The target is a DUF4406 domain-containing protein.

Target sequence: MKGKIVYIAGPISNCLDTYFLQFAAAEAQLKHKGAIVINPAMLPIGLRSHQSYMNICLPMVNESDMVVMLPGWRDSKGAVMEATHGAAIGLPVFELHEVV

Starting minibinder: SLKEEEKFYREIVKEVEKEIKELKKQPGFSPEDEKFIEALEDFLEIMKEFFKDSGDMDEEEQVRLRRLFLNVLIRVIPMLEERKEKLERKEKQ

Predicted complex (target, then binder):
Amino acid sequence: MKGKIVYIAGPISNCLDTYFLQFAAAEAQLKHKGAIVINPAMLPIGLRSHQSYMNICLPMVNESDMVVMLPGWRDSKGAVMEATHGAAIGLPVFELHEVV
Amino acid sequence: SLKEEEKFYREIVKEVEKEIKELKKQPGFSPEDEKFIEALEDFLEIMKEFFKDSGDMDEEEQVRLRRLFLNVLIRVIPMLEERKEKLERKEKQ
Repeated sequence: MKGKIVYIAGPISNCLDTYFLQFAAAEAQLKHKGAIVINPAMLPIGLRSHQSYMNICLPMVNESDMVVMLPGWRDSKGAVMEATHGAAIGLPVFELHEVV
Repeated sequence: SLKEEEKFYREIVKEVEKEIKELKKQPGFSPEDEKFIEALEDFLEIMKEFFKDSGDMDEEEQVRLRRLFLNVLIRVIPMLEERKEKLERKEKQ
């Protein structure tokens, strides 16, 4: 995965106290594999709405070579939307354990 | 300097580990607190695995990963302090 641009997707609103921990761990693991990581957990909490996050995050998916899904993503509407969008535009979609 | 950054990183890791131990000793430590600590301990384990065998990483990568982990740990410290303060207030009631 050297030089590949990787978007990471996973639950945020379901685990506001802890989400950034697994996003940071995944970013570290993927960067160690040579990936360029787009991590949406860097966005500030408190944007106007969920749609505001999607208006920022879906274009970030567009700029990626693949989408990597973090544990618990199936229970996250935002992560499911990002996976669905990535697949619809022809990006490979992996779970984290498949690529680290 | 990079040497000063590495020392600061180690000091922050020690502080986080100390705060975890102190929080676990509090009367009223709840299942919700336990879930938070478990997620944090899982993160610390992954972080430590990266540095167990640094022969796989050059100096630039080590610096980048330390900075990434440090940004997370700095965010965690006030969260641990807040939880500790809440438990201390409950004990006094």

Every structure and binding outcome here is a computer prediction, not a measurement.

The first variant carries F36V, A39T, L68M and V76A. In the starting design, the first parent, F36 grazes target D17 and T18, A39 meets T18, L68 covers A24, E27 and A28, and V76 rests on F20. Against the target, these mutations make for a worse predicted binder. V36 and T39 find contacts, but M68 loses A28 and A76 hardly reaches F20. Thinner hydrophobic packing may be the cost.

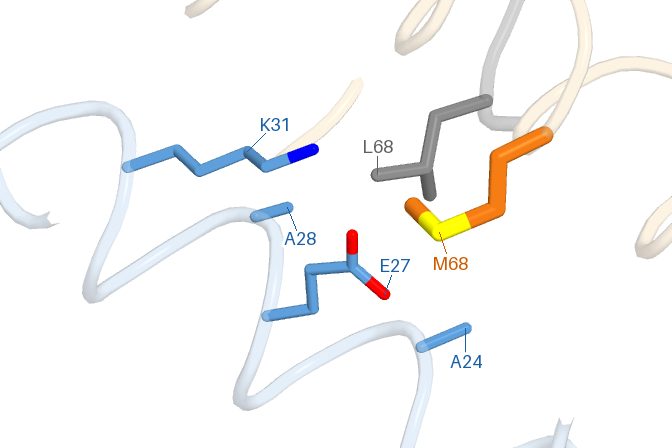
L68M beside target A24, E27, A28 and K31, with the old side chain gray, the new one orange and target residues blue. Dashes in these pictures mark polar contacts in a single prediction; the text goes by what most predictions agree on, which may be fewer bonds.

Next come L65Q, F69E, V76F and M79R, all on helix 3. L65 and F69 lie against target A28, V76 against F20, and M79 against D17 and F20. As far as predicted binding goes, the set is highly detrimental. No reliable bound structure emerges, so contacts cannot explain the result, though putting polar or charged groups on a hydrophobic face is a plausible cause.

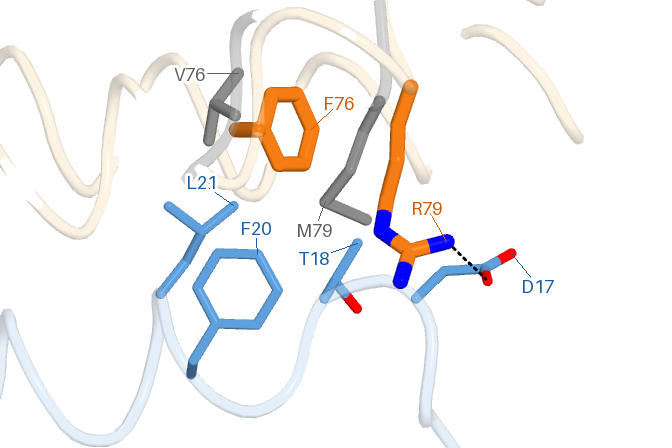
V76F and M79R near target D17, T18, F20 and L21.

L40Q, F43Y, E61R and R83A span helices 2 and 3. L40 touches target L21, F43 covers L21, A24 and A25, E61 hydrogen-bonds to H32, and R83 forms a salt bridge with D17. The modelled variant looks like a far worse binder than the parent. It docks differently, with Y43 on target M42 and P44 and R61 paired with target D65. Changing several anchors at once probably undermines the original site.

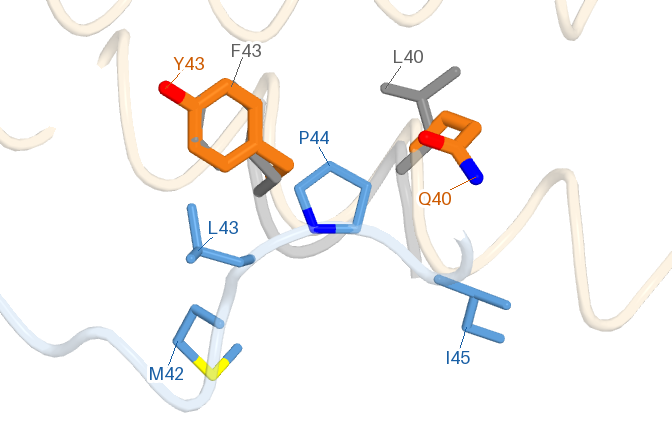
F43Y and L40Q by target M42, L43, P44 and I45, with the old binder overlaid on the new pose.

F43W comes with M57Y, R75Q and R83N. Besides F43 and R83, this changes loop residue M57, which touches target H32, and R75, which hydrogen-bonds to Y19 and leans on F20. Compared with the parent, the set is predicted to reduce affinity sharply. The binder cannot be placed with confidence, leaving the cause open. Tryptophan may fit poorly, and neutral amides cannot replace arginine's charge.

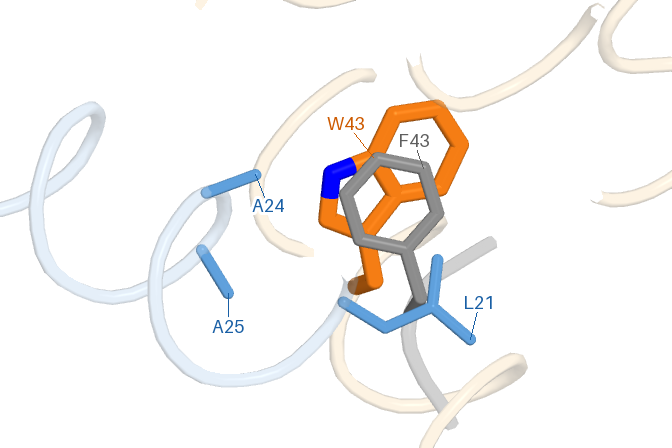
F43W beside target L21, A24 and A25.

Another variant combines K7R and I12L on helix 1 with R64D and L68F on helix 3. Of the old residues, only L68 consistently touches the target, at A24, E27 and A28. With these in place, the binder outperforms the parent in the prediction and becomes the new parent. D64 forms a salt bridge with target K31, F68 extends its reach to K31 and M42, and R7 and L12 stay off the interface. Facing a lysine with an acid instead of a base probably helps, though the ring could also contribute. Binder E61 now pairs with target K2 instead of H32.

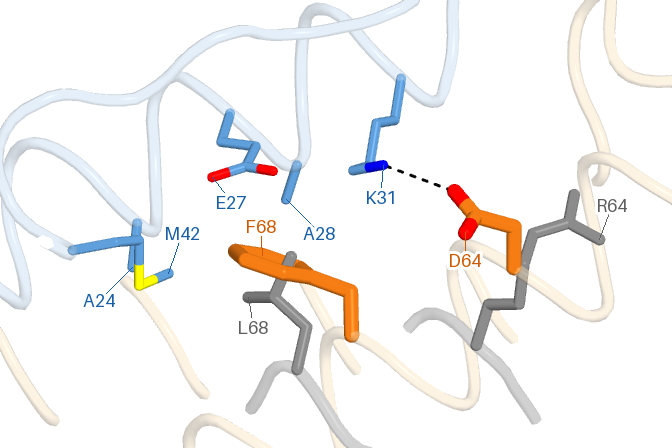
L68F and R64D with target A24, E27, A28, K31 and M42.

E32L, F43P, F50Y and D56E alter helix 2 and the following loop. Binder E32 touches target C15 near the like-charged D17, F43 covers A24 and A25, and F50 meets A28, Q29 and H32. D56 has a backbone hydrogen bond with K2 and touches K33. Against the target, the result is a much worse predicted binder. Y50 keeps the same neighbours, but L32 disengages and E56 only brushes K2. P43 still reaches the target, yet proline lacks a backbone amide hydrogen and may distort the helix.

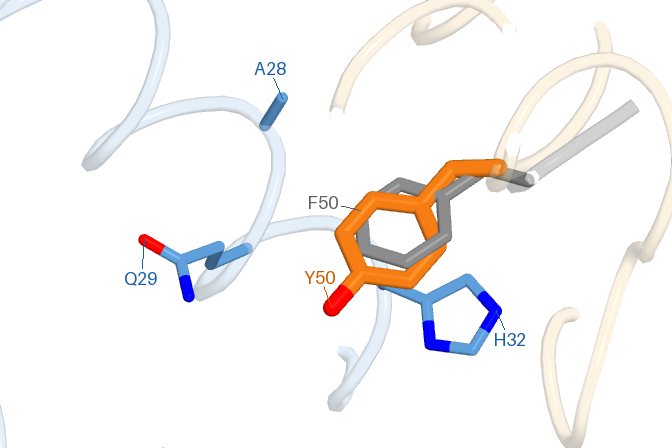
F50Y beside target A28, Q29 and H32.

I46V shortens a helix 2 side chain on target A25 and Q29, while V72F enlarges one on helix 3 that meets F20 and A24. For predicted binding, the pair is detrimental. V46 trades A25 for A28 and F72 adds L21, but binder L40 loses L21 and F50 loses A28. The ring may displace existing packing more than it adds to it.

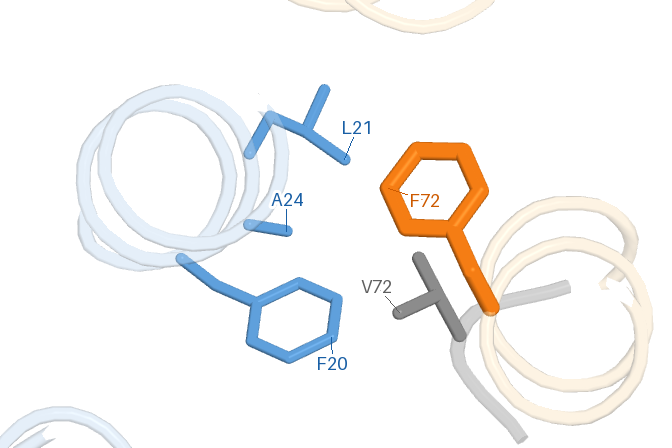
V72F among target F20, L21 and A24.

A39I and E61R replace an alanine touching target L21 and the glutamate paired with K2. In the model, this variant looks like a much poorer binder than the parent. I39 adds T18, and R61 hydrogen-bonds to the backbone of target K31 and H32, but the K2 salt bridge is gone. A positive charge near these lysines is probably unwelcome, and isoleucine may also shift helix 2, where I46 loses A25.

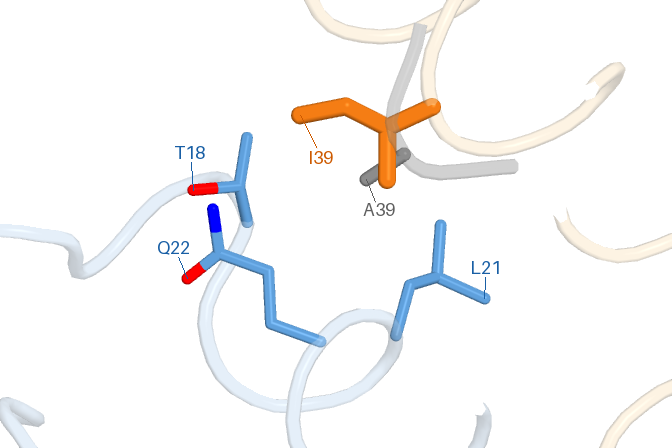
A39I next to target T18, L21 and Q22.

E32M and A39H are joined by S54H and M57D in the loop. E32 sits by target C15 and D17, A39 touches L21, S54 skims H32, and M57 lies on K31 and H32. Relative to the parent, these are predicted to cut affinity severely. H39 spreads across T18, L21 and Q22, while M32 and H54 make only marginal contact. D57 leaves the target, and binder D53 and G55 lose their backbone hydrogen bonds to H32, suggesting that a loosened loop is part of the cost.

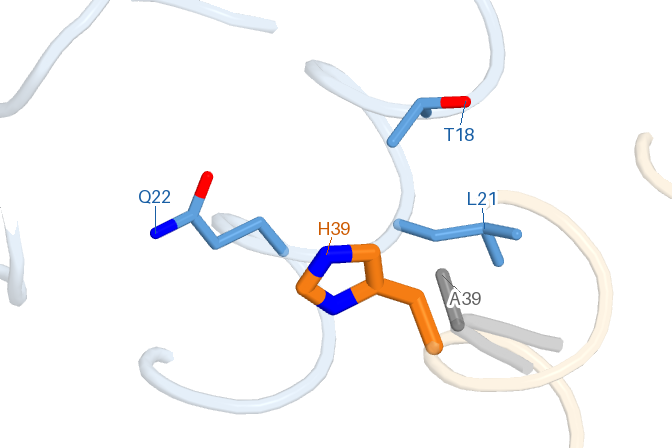
A39H with target T18, L21 and Q22.

The next set is A39G, F43L, I46W and D56G. In the parent, A39, F43 and I46 line up along target L21, A24, A25 and Q29, and D56 holds K2 and K33. So modified, the binder is predicted to underperform the parent by a wide margin. G39 nearly lets go of L21, L43 keeps only A25, and G56 detaches. W46 reaches A28, Q29 and H32, apparently at the expense of binder F50. Glycine may also weaken the helix.

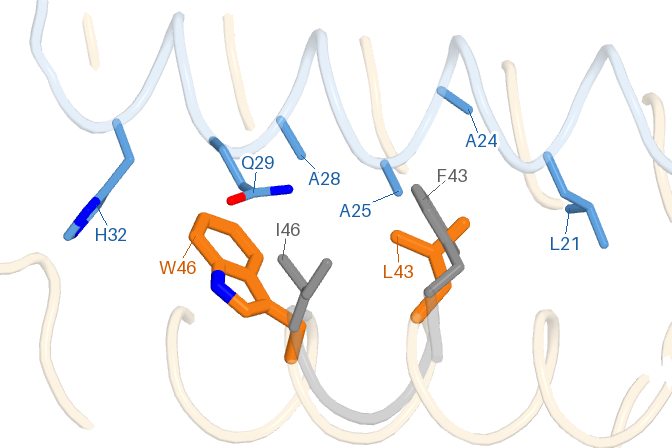
I46W and F43L along target L21, A24, A25, A28, Q29 and H32.

A39I and F43W return alongside E61I and L65F. The old residues contact target L21 (from A39), A24 and A25 (from F43), K2 (from E61), and A28, K31 and H32 (from L65). Against the target, they make for a far weaker predicted binder. The pose shifts: I39 spreads to T18 and Q22, W43 gains nothing, I61 loses the salt bridge, and F65 retains only K31. The added bulk may keep the helices from seating as before.

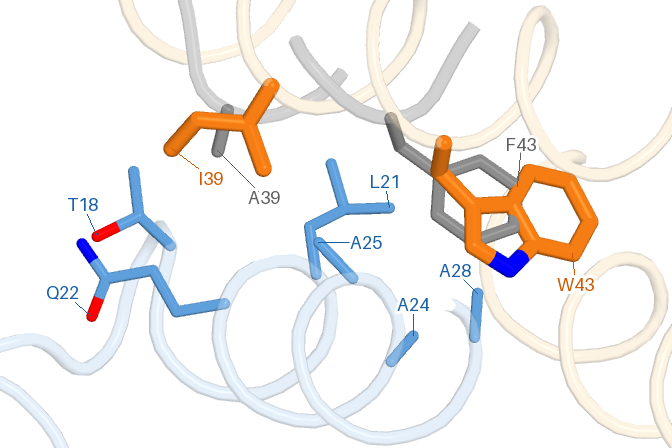
A39I and F43W facing target T18, L21, Q22, A24, A25 and A28.

E32A, F50Y, M57R and L65F follow. E32 lies by target C15 and D17, while F50, M57 and L65 surround H32 and between them reach A28, Q29 and K31. Where predicted binding is concerned, the combination is strongly detrimental. R57 hydrogen-bonds to H32, but Y50 loses A28 and Q29, F65 loses H32, and A32 only grazes D17. The loop's backbone bonds to H32 vanish too, so the new polar contacts seem a poor exchange for the original fit.

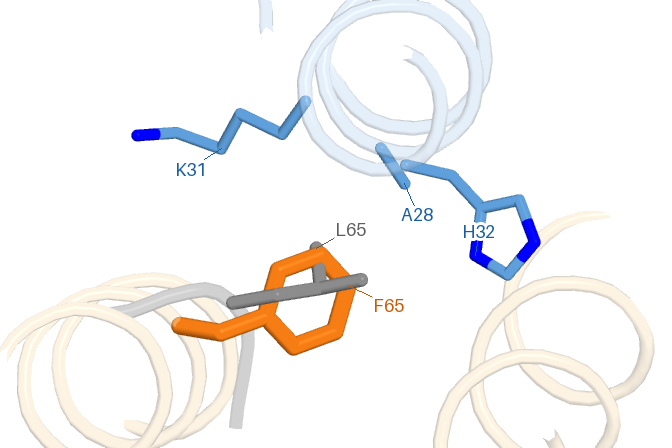
L65F beside target A28, K31 and H32.

L65H and M79F change opposite ends of the helix 3 contact face, where L65 meets target A28, K31 and H32, and M79 meets D17 and F20. The modelled variant looks like a worse binder than the parent. F79 keeps the same partners, whereas H65 only brushes K31. Lost leucine packing is the likelier explanation, consistent with the earlier replacements at 65, though none was tested alone.

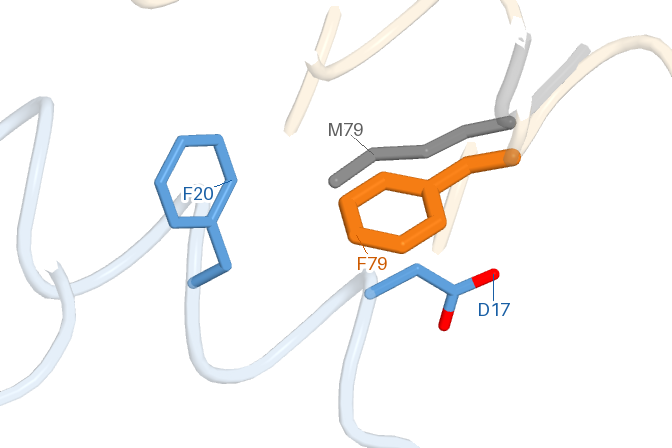
M79F next to target D17 and F20.

G55S and D58L both sit in the loop. G55 makes a backbone hydrogen bond to target H32, and D58 is in faint contact with K2. Compared with the parent, the pair is predicted to roughly preserve affinity. S55 gives up the bond and L58 remains peripheral, so that particular bond appears dispensable. The parent is kept.

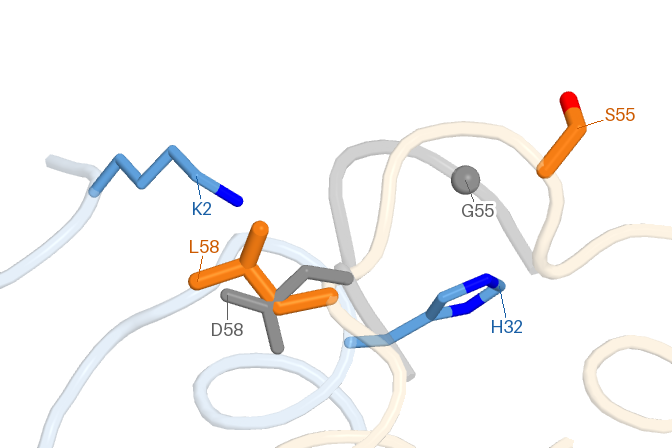
D58L and G55S near target K2 and H32.

E32R reverses the charge beside target C15 and D17, and F68L restores the starting leucine where the ring spans A24, E27, A28, K31 and M42. With both in place, the binder is predicted to outperform the parent, and takes its place. R32 forms a salt bridge with D17, while L68 touches only E27 and A28. Turning repulsion into attraction is the likely gain, since neutral residues at 32 offered no such pairing, though the leucine's share is not isolated.

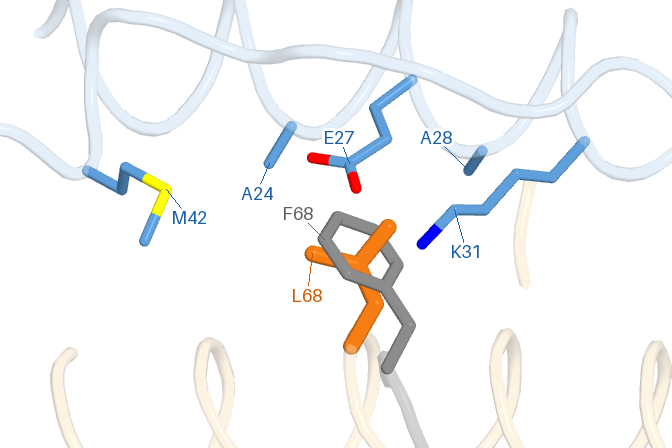
F68L with target A24, E27, A28, K31 and M42.

M47V, S54N, D64R and L68F are then applied to this parent. M47 has no lasting target contact, S54 skims H32, D64 pairs with K31, and L68 meets E27 and A28. Against the target, these make for a worse predicted binder, and are dropped. V47 and N54 stay marginal and F68 regains A24, but R64 has no partner. F68 has now appeared in both a gain and a loss, each tracking the charge at 64, which points to the K31 salt bridge as the more important feature.

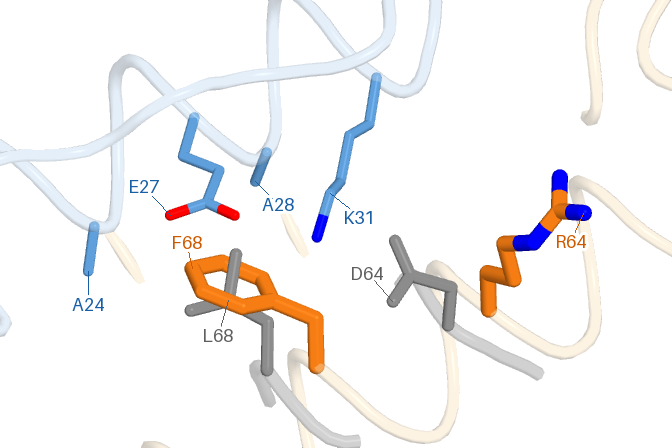
L68F and D64R beside target A24, E27, A28 and K31.

The best design overall is the E32R and F68L variant, which differs from the start by K7R, I12L, E32R and R64D and has a confidently predicted interface.

Final sequence: SLKEEERFYRELVKEVEKEIKELKKQPGFSPRDEKFIEALEDFLEIMKEFFKDSGDMDEEEQVDLRRLFLNVLIRVIPMLEERKEKLERKEKQ

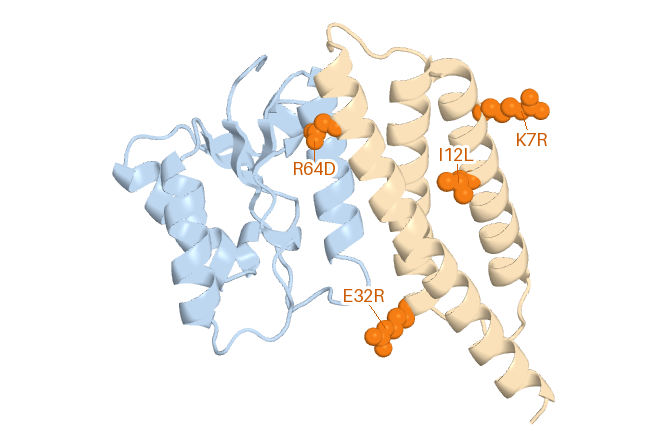
The final complex, target pale blue and binder pale orange, with side chains that differ from the start as orange spheres.

The predictions favor a hydrophobic face on helices 2 and 3, covering the target from F20 to H32, with complementary charges at either end. At one end, binder R32 and R83 pair with target D17. At the other, binder E61 and D64 pair with K2 and K31.

Between them, the favored designs keep F36, a small A39 and L40 around target L21, F43 on A24 and A25, and I46 on A25 and Q29. Binder F50, M57 and L65 enclose target H32, supported by loop backbone bonds from D53 to H32 and D56 to K2. Binder R75, V76 and M79 cover target F20. Position 68 accepts leucine or phenylalanine, and loop positions 55 and 58 seem tolerant.

The predictions argue against an acid at 32, arginine at 61 or 64, proline or glycine in helix 2, and polar or bulkier replacements in the hydrophobic face, especially at 39, 43 and 65. Because mutations were always tested in groups, these preferences are inferences, but matching the target's charges appears more rewarding than enlarging side chains that already fit.